Side-chain swaps in a minibinder against a Chryseobacterium metal-binding protein

The target was a metal-binding protein from Chryseobacterium: MKKLPKLGCACEKHDLIESEYRTSIVGKDLTDDRNAEVSIIQCRLCQRIWLKYTVEFENSSDLNRWFKGIIAKKEVAEMKSENAIEYLENLPWYICGGNFFGSKEVFGEGKVNLELEK

The starting minibinder was: NSPRDRGLSPAERERARRERARRRNEFLLAELLDKREEVRRLLAGAGGADAFKYRTMLAKADYFIRRVREKLA

The predicted pose of the binder on its target:
Amino acid sequence: MKKLPKLGCACEKHDLIESEYRTSIVGKDLTDDRNAEVSIIQCRLCQRIWLKYTVEFENSSDLNRWFKGIIAKKEVAEMKSENAIEYLENLPWYICGGNFFGSKEVFGEGKVNLELEK
Amino acid sequence: NSPRDRGLSPAERERARRERARRRNEFLLAELLDKREEVRRLLAGAGGADAFKYRTMLAKADYFIRRVREKLA
């Protein structure tokens, strides 16, 4: 099992509850019918700013996949929802996971690849 | 328009988009099946409130597996 590197702040573990973030919605990415929600979240503990990209099956919170990566504060204001996945793909690493039937999220890292057939 | 579709006719673009969507659903189905097996294992060792939770998760897994299979049909 691959461990998440650099777990200095709890926000890198994704087990944080919603109240531990400050959230701003950027919009939806409709590319290829993904209908992904794009948001900016800021950890209240360490102030780190994340770009989060979430895809839900049939708009169900019980079945989703998400990706989040660190975004520079200067780039937040110019982030558009259709640009978010390219931004994440150009990062050296990101954290990913999914919510399957209300169970604990599965975590990973690496390059974003939404054509998941690999 | 996806960048991968440059040089394709409108009909070819639509086929490419449908093929990508199909591959995404095939992967999702594999993940759902794996997760269902994990929950079945957890249920086998569970009692009380945990057993109820895992049975609820199995019902949801069965639902989503059917929905994804319908999209792949």
């Amino acid at each position: 099992m691959k461990k998440l590197p650099k777990l200095g702040c709890a926000c890198e573990k994704h087990d944080l509850i919603e109240s531990e973030y400050r959230t701003s919605i950027v919009g939806k990415d409709l590319t290829d019918d993904r209908n992904a929600e794009v948001s900016i979240i800021q950890c209240r503990l360490c102030q780190r700013i994340w770009l989060k990209y979430t895809v839900e099956f049939e708009n169900s919170s019980d079945l989703n996949r998400w990706f989040k990566g660190i975004i520079a504060k200067k780039e937040v204001a110019e982030m558009k929802s259709e640009n978010a996945i390219e931004y994440l793909e150009n990062l050296p690493w990101y954290i990913c996971g999914g919510n399957f039937f209300g169970s604990k999220e599965v975590f990973g890292e690496g390059k974003v690849n939404l054509e998941l057939e690999k | 328009n996806s960048p991968r579709d440059r040089g394709l006719s409108p009909a070819e673009r639509e086929r490419a988009r449908r093929e990508r969507a199909r591959r995404r659903n095939e992967f999702l189905l594999a993940e759902l099946l794996d997760k269902r097996e994990e929950v079945r294992r957890l249920l086998a060792g569970a009692g009380g409130a945990d057993a109820f939770k895992y049975r609820t998760m199995l019902a949801k897994a069965d639902y989503f597996i059917r929905r994804v299979r319908e999209k792949l049909a």

All structures and binding changes described here were predicted by computation, and none was measured.

The first mutant combined R4A, F27H, D62E and F64Y. In the starting design, the initial reference, Arg4 paired with target Glu115, Phe27 lay against target Leu116, and Phe64 covered target Phe57, Ser60, Asp62 and Leu63. The binder's own Asp62 had no steady partner. The mutant underperformed in silico. It could not be placed reliably on the target, so no single swap could be blamed.

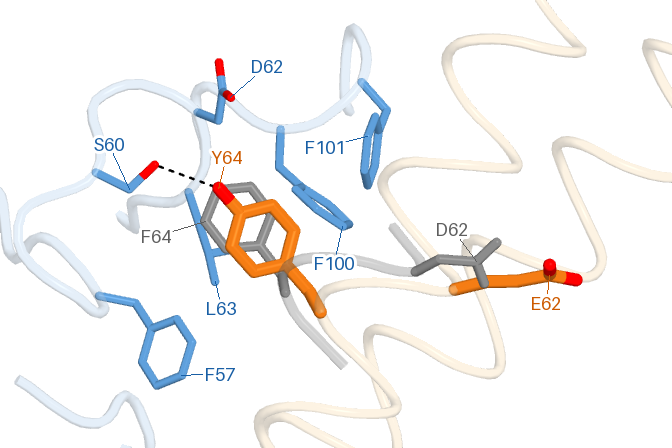
F64Y and D62E near target Phe57, Leu63 and Phe100, with old side chains gray, new ones orange and target residues blue. The close-ups each come from a single predicted structure, whose polar contacts are dashed; a bond that most other predictions lack is treated as absent in the text.

L32N changed a first-helix leucine that touched target Leu63 and Phe101. Predicted affinity was far lower, and no dependable binding mode emerged. Asparagine is close to leucine in size but polar, so this patch probably required a hydrophobic partner.

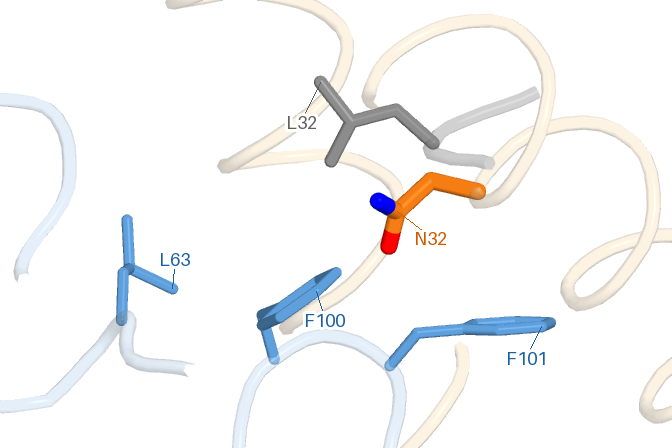
L32N beside target Leu63, Phe100 and Phe101.

L28M and E31K came together. Leu28 rested on target Phe57 and Leu63, while Glu31 formed a salt bridge with target Arg65 and touched Phe100. The modelled interface deteriorated. With the geometry uncertain, the charge reversal and the loss of leucine's branched shape were both possible causes.

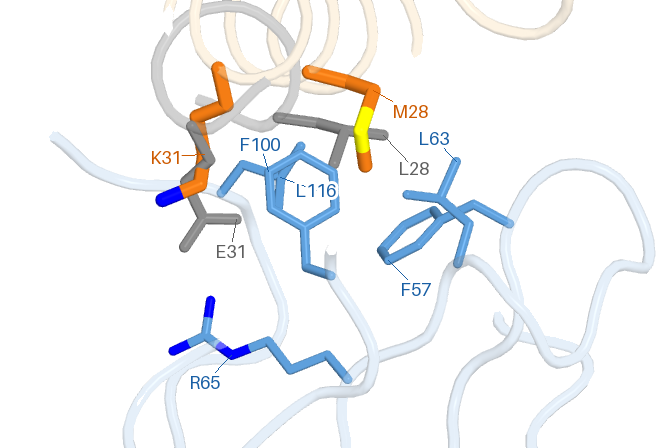
L28M and E31K near target Phe57, Leu63, Arg65 and Phe100.

S2K and R67P altered a loop serine that grazed target Asp32 and a second-helix arginine that lay along target Phe57 and paired with Glu58. This mutant underperformed the reference in silico, and its placement was unresolved. Proline cannot supply that salt bridge and may also have distorted the helix.

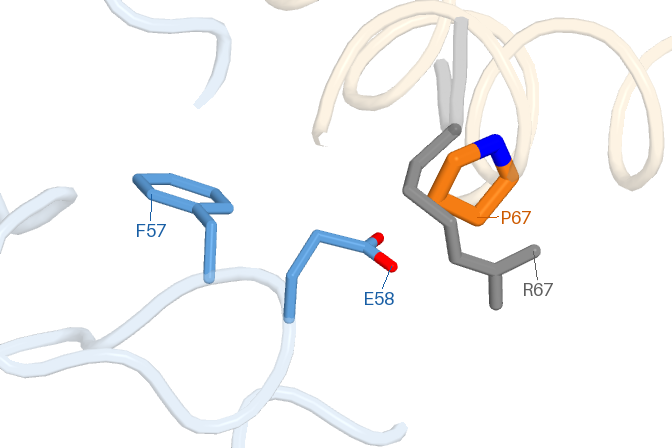
R67P beside target Phe57 and Glu58.

F27W and K35T replaced the ring on target Leu116 and the lysine lying across target Phe100 and Phe101. Predicted affinity fell. There were no trustworthy contacts to inspect, though short, beta-branched threonine would plausibly struggle to reach those rings.

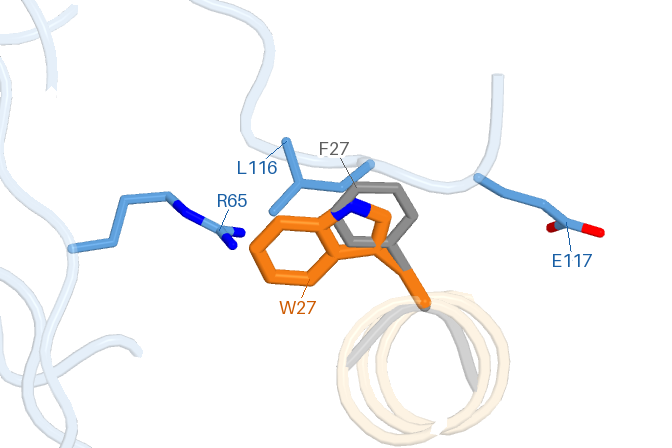
F27W, laid onto the reference pose, near target Arg65, Leu116 and Glu117.

S2G was paired with K71Y, changing the serine near target Asp32 and a second-helix lysine that leaned on target Phe57 and Glu58. The modelled interface deteriorated sharply. The binder had no well-defined position, leaving the loss unexplained.

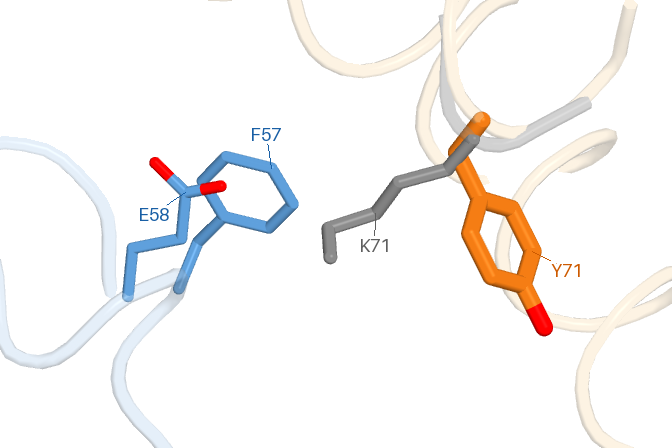
K71Y, laid onto the reference pose, beside target Phe57 and Glu58.

R4H, R23K, F27Y and R67K followed. Arg4 and Arg67 formed salt bridges with target Glu115 and Glu58 respectively, Arg23 brushed target Glu115, and Phe27 met target Leu116. Predicted affinity was lower, with no reliable arrangement to show why. Even largely conservative swaps were not tolerated as a set.

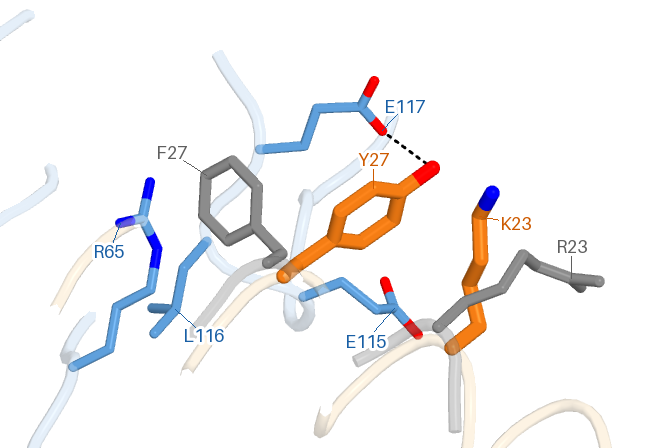
F27Y and R23K near target Glu115, Leu116 and Glu117.

E31Y alone replaced the glutamate that paired with target Arg65 and touched Phe100. It outperformed the starting design in silico by a wide margin and became the reference. Tyr31 nestled against target Phe100, Leu116 and Glu117 and hydrogen-bonded to the backbones of Phe100 and Glu117. The binder shifted, its Arg4 leaving target Glu115 and its Arg20 trading target Asp32 for Asp33. A ring between hydrophobic side chains was apparently worth more than the old salt bridge.

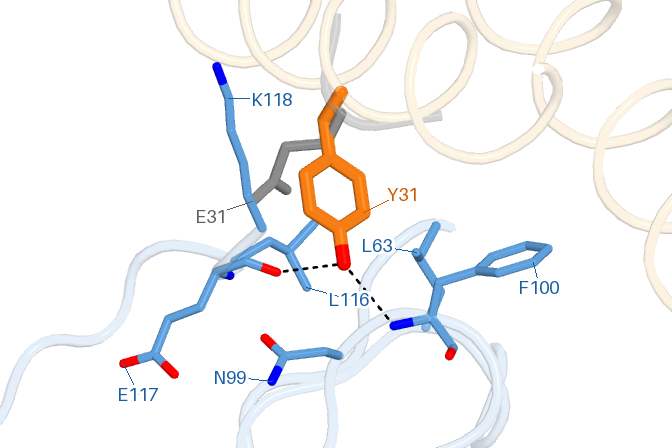
E31Y, with the earlier binder laid onto the mutant's pose, among target Phe100, Leu116 and Glu117.

On that background came R4K, K35R, F64W and K71M. Arg4 now paired with target Asp32, and Lys71 with target Glu58. Lys35 touched target Phe100 and Lys118, and Phe64 sat among target Glu58, Ser60, Leu63 and Phe100. Predicted affinity dropped steeply, and the complex was poorly defined. Tryptophan may have been too bulky, but its effect was not isolated.

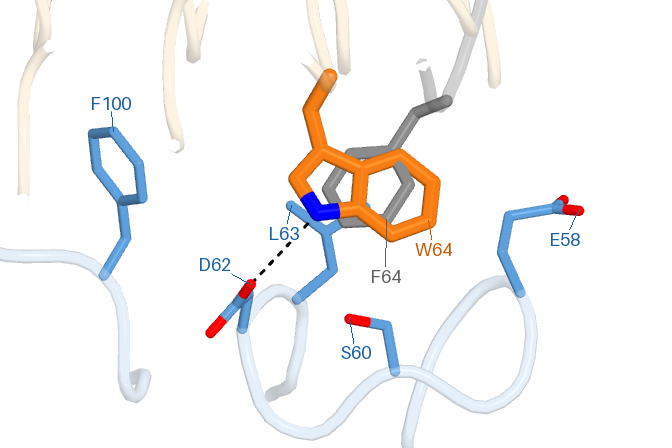
F64W among target Glu58, Ser60, Leu63 and Phe100.

S2A and Y31F removed two hydroxyls, from the serine hydrogen-bonded to target Asp32 and the tyrosine bonded to the target backbone. Predicted affinity was essentially unchanged, and the reference stayed. Phe31 lost the hydrogen bonds but kept the packing partners and added target Asn99. The ring therefore seemed to supply most of tyrosine's benefit, although regained bonds from binder Arg20 and Arg24 to target Asp32 may have compensated.

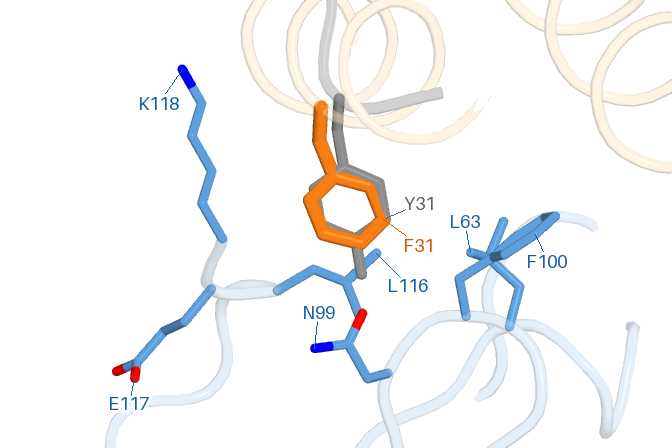
Y31F among target Asn99, Phe100, Leu116 and Glu117.

R4H and A21I changed the loop arginine paired with target Asp32 and a first-helix alanine with no steady contact. The modelled interface improved, and both swaps were carried forward. His4 made no lasting contact, whereas Ile21 lay against target Asp32 and Asp33, and binder Arg17, Arg20 and Arg24 all gained contacts with Asp32. The larger side chain may have helped seat the helix on this acidic loop, though neither swap was tested alone.

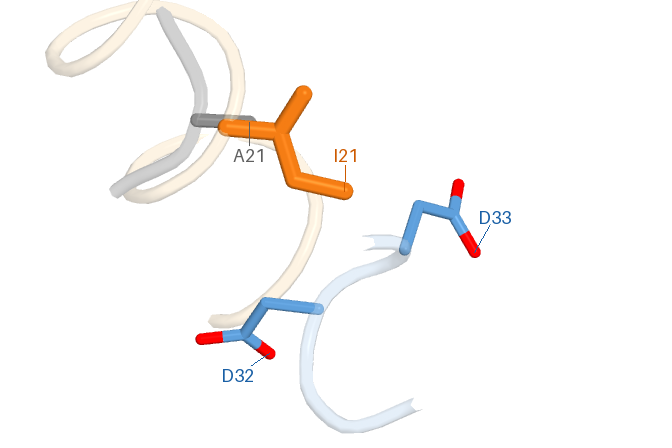
A21I, with the earlier binder laid onto the mutant's pose, beside target Asp32 and Asp33.

R20H replaced the arginine now salt-bridged to target Asp32. The mutant underperformed badly in silico. His20 still touched the aspartate, but the salt bridge was gone, as was the packing of binder Arg17 on Asp32 and of binder Leu28 on target Leu116. Shorter and mostly neutral, histidine probably lacked both the reach and the charge needed here.

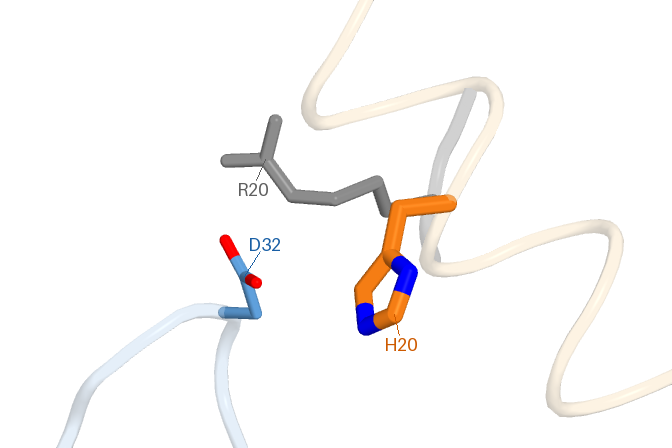
R20H beside target Asp32.

I21K and K60I exchanged the isoleucine on the target's acidic loop and a lysine that paired with target Asp62 and touched Phe101. Predicted affinity was much lower. Lys21 found no steady partner despite the nearby aspartates, and Ile60 kept Phe101 but lost the salt bridge. Either loss could have mattered, and placing a positive charge near acids did not guarantee an ion pair.

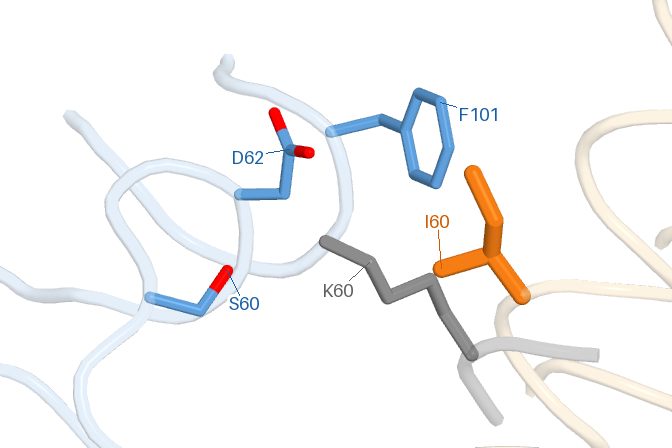
K60I near target Ser60, Asp62 and Phe101.

M57I, K60Y, A61L and R67N all fell in the second helix. Met57, Lys60 and Ala61 lined the target's Phe100 and Phe101 patch, while Lys60 and Arg67 paired with target Asp62 and Glu58 respectively. The modelled interface deteriorated. Contact with the aromatic patch survived, but both salt bridges vanished and Asn67 only skimmed Glu58. Hydrophobic packing apparently could not stand in for those charges.

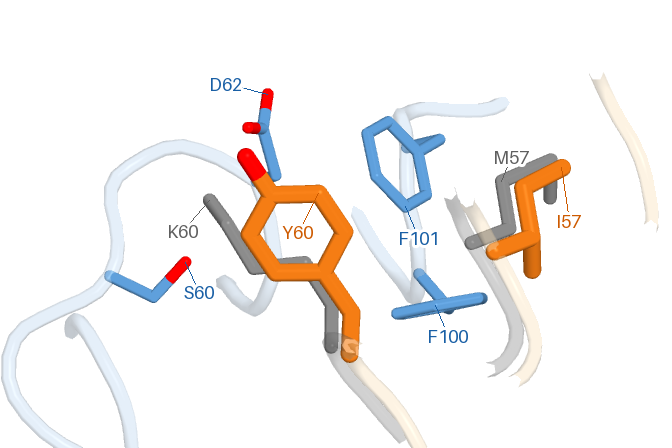
K60Y and M57I near target Asp62, Phe100 and Phe101.

L28F and A61K enlarged a leucine set among target Phe57, Leu63 and Leu116 and an alanine facing target Phe100. The mutant fell far short of the reference in silico. No credible pose was found; crowding by the ring or burial of the lysine's charge could have been responsible.

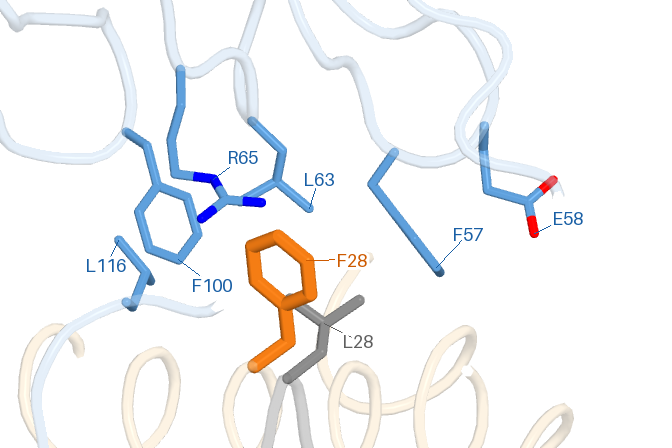
L28F among target Phe57, Leu63 and Leu116.

R24M, F27H, L32M and F64L were made together. Arg24 hydrogen-bonded to the backbone of target Asp32 but sat near the like-charged target Arg34. Phe27 touched target Glu115, Leu32 touched target Leu63, and Phe64 met target Glu58, Ser60, Leu63 and Phe100. Predicted affinity was higher, making this the reference. Met24 lay against target Phe57, Leu114 and Glu115, His27 added a hydrogen bond to the backbone of target Leu116, and Met32 extended to target Phe100. Leu64 kept all its predecessor's partners except Ser60. Relieved repulsion and broader packing probably helped, but the credit belonged to the set: F27H had also appeared in a losing combination.

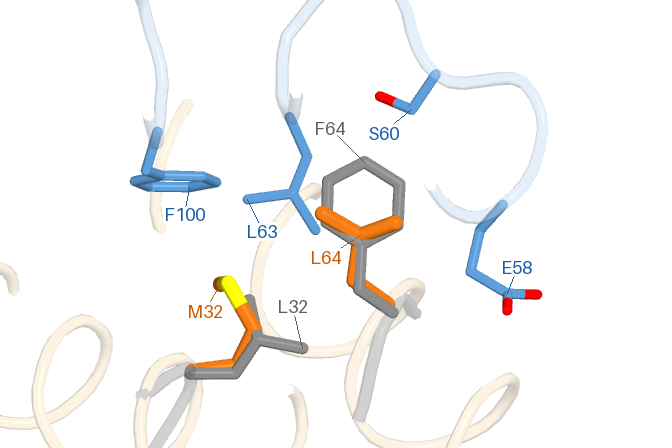
F64L and L32M near target Glu58, Leu63 and Phe100.

That mutant was the best overall and far outperformed the start in silico, with a confidently modelled interface. It carried R4H, A21I, R24M, F27H, E31Y, L32M and F64L: NSPHDRGLSPAERERARRERIRRMNEHLLAYMLDKREEVRRLLAGAGGADAFKYRTMLAKADYLIRRVREKLA

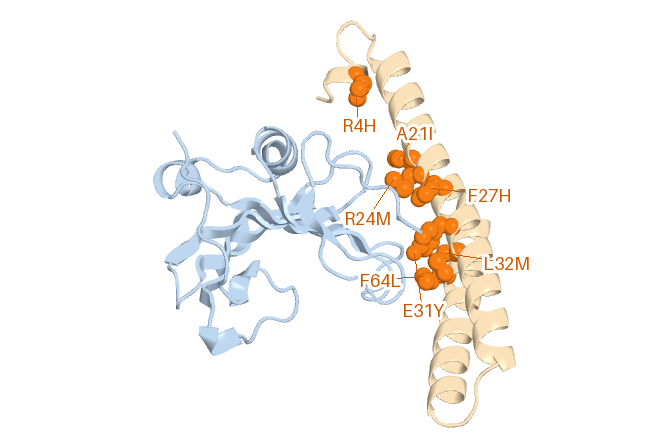
The final complex, with the target pale blue, the binder pale orange and side chains that differed from the start as orange spheres.

Against this target, the predictions favored two helices presenting a hydrophobic face to the loop residues Phe57, Leu63, Phe100, Phe101 and Leu116. On the binder, the clearest preferences were an aromatic ring at 31, a nonpolar side chain such as leucine or methionine at 32, and arginine at 20 to pair with target Asp32. With support only from combined swaps, they also favored aliphatic side chains at 21, 24, 28 and 64, accepted histidine at 27, and preferred keeping Lys35 on target Phe100. Around that core, they favored long, positive side chains, with binder Lys60 facing target Asp62 and binder Arg67 and Lys71 facing target Glu58. They disfavored polar asparagine at 32 and histidine at 20 and, less certainly, larger rings at 28 or 64, lysine at 21, 31 or 61, and proline within the second helix.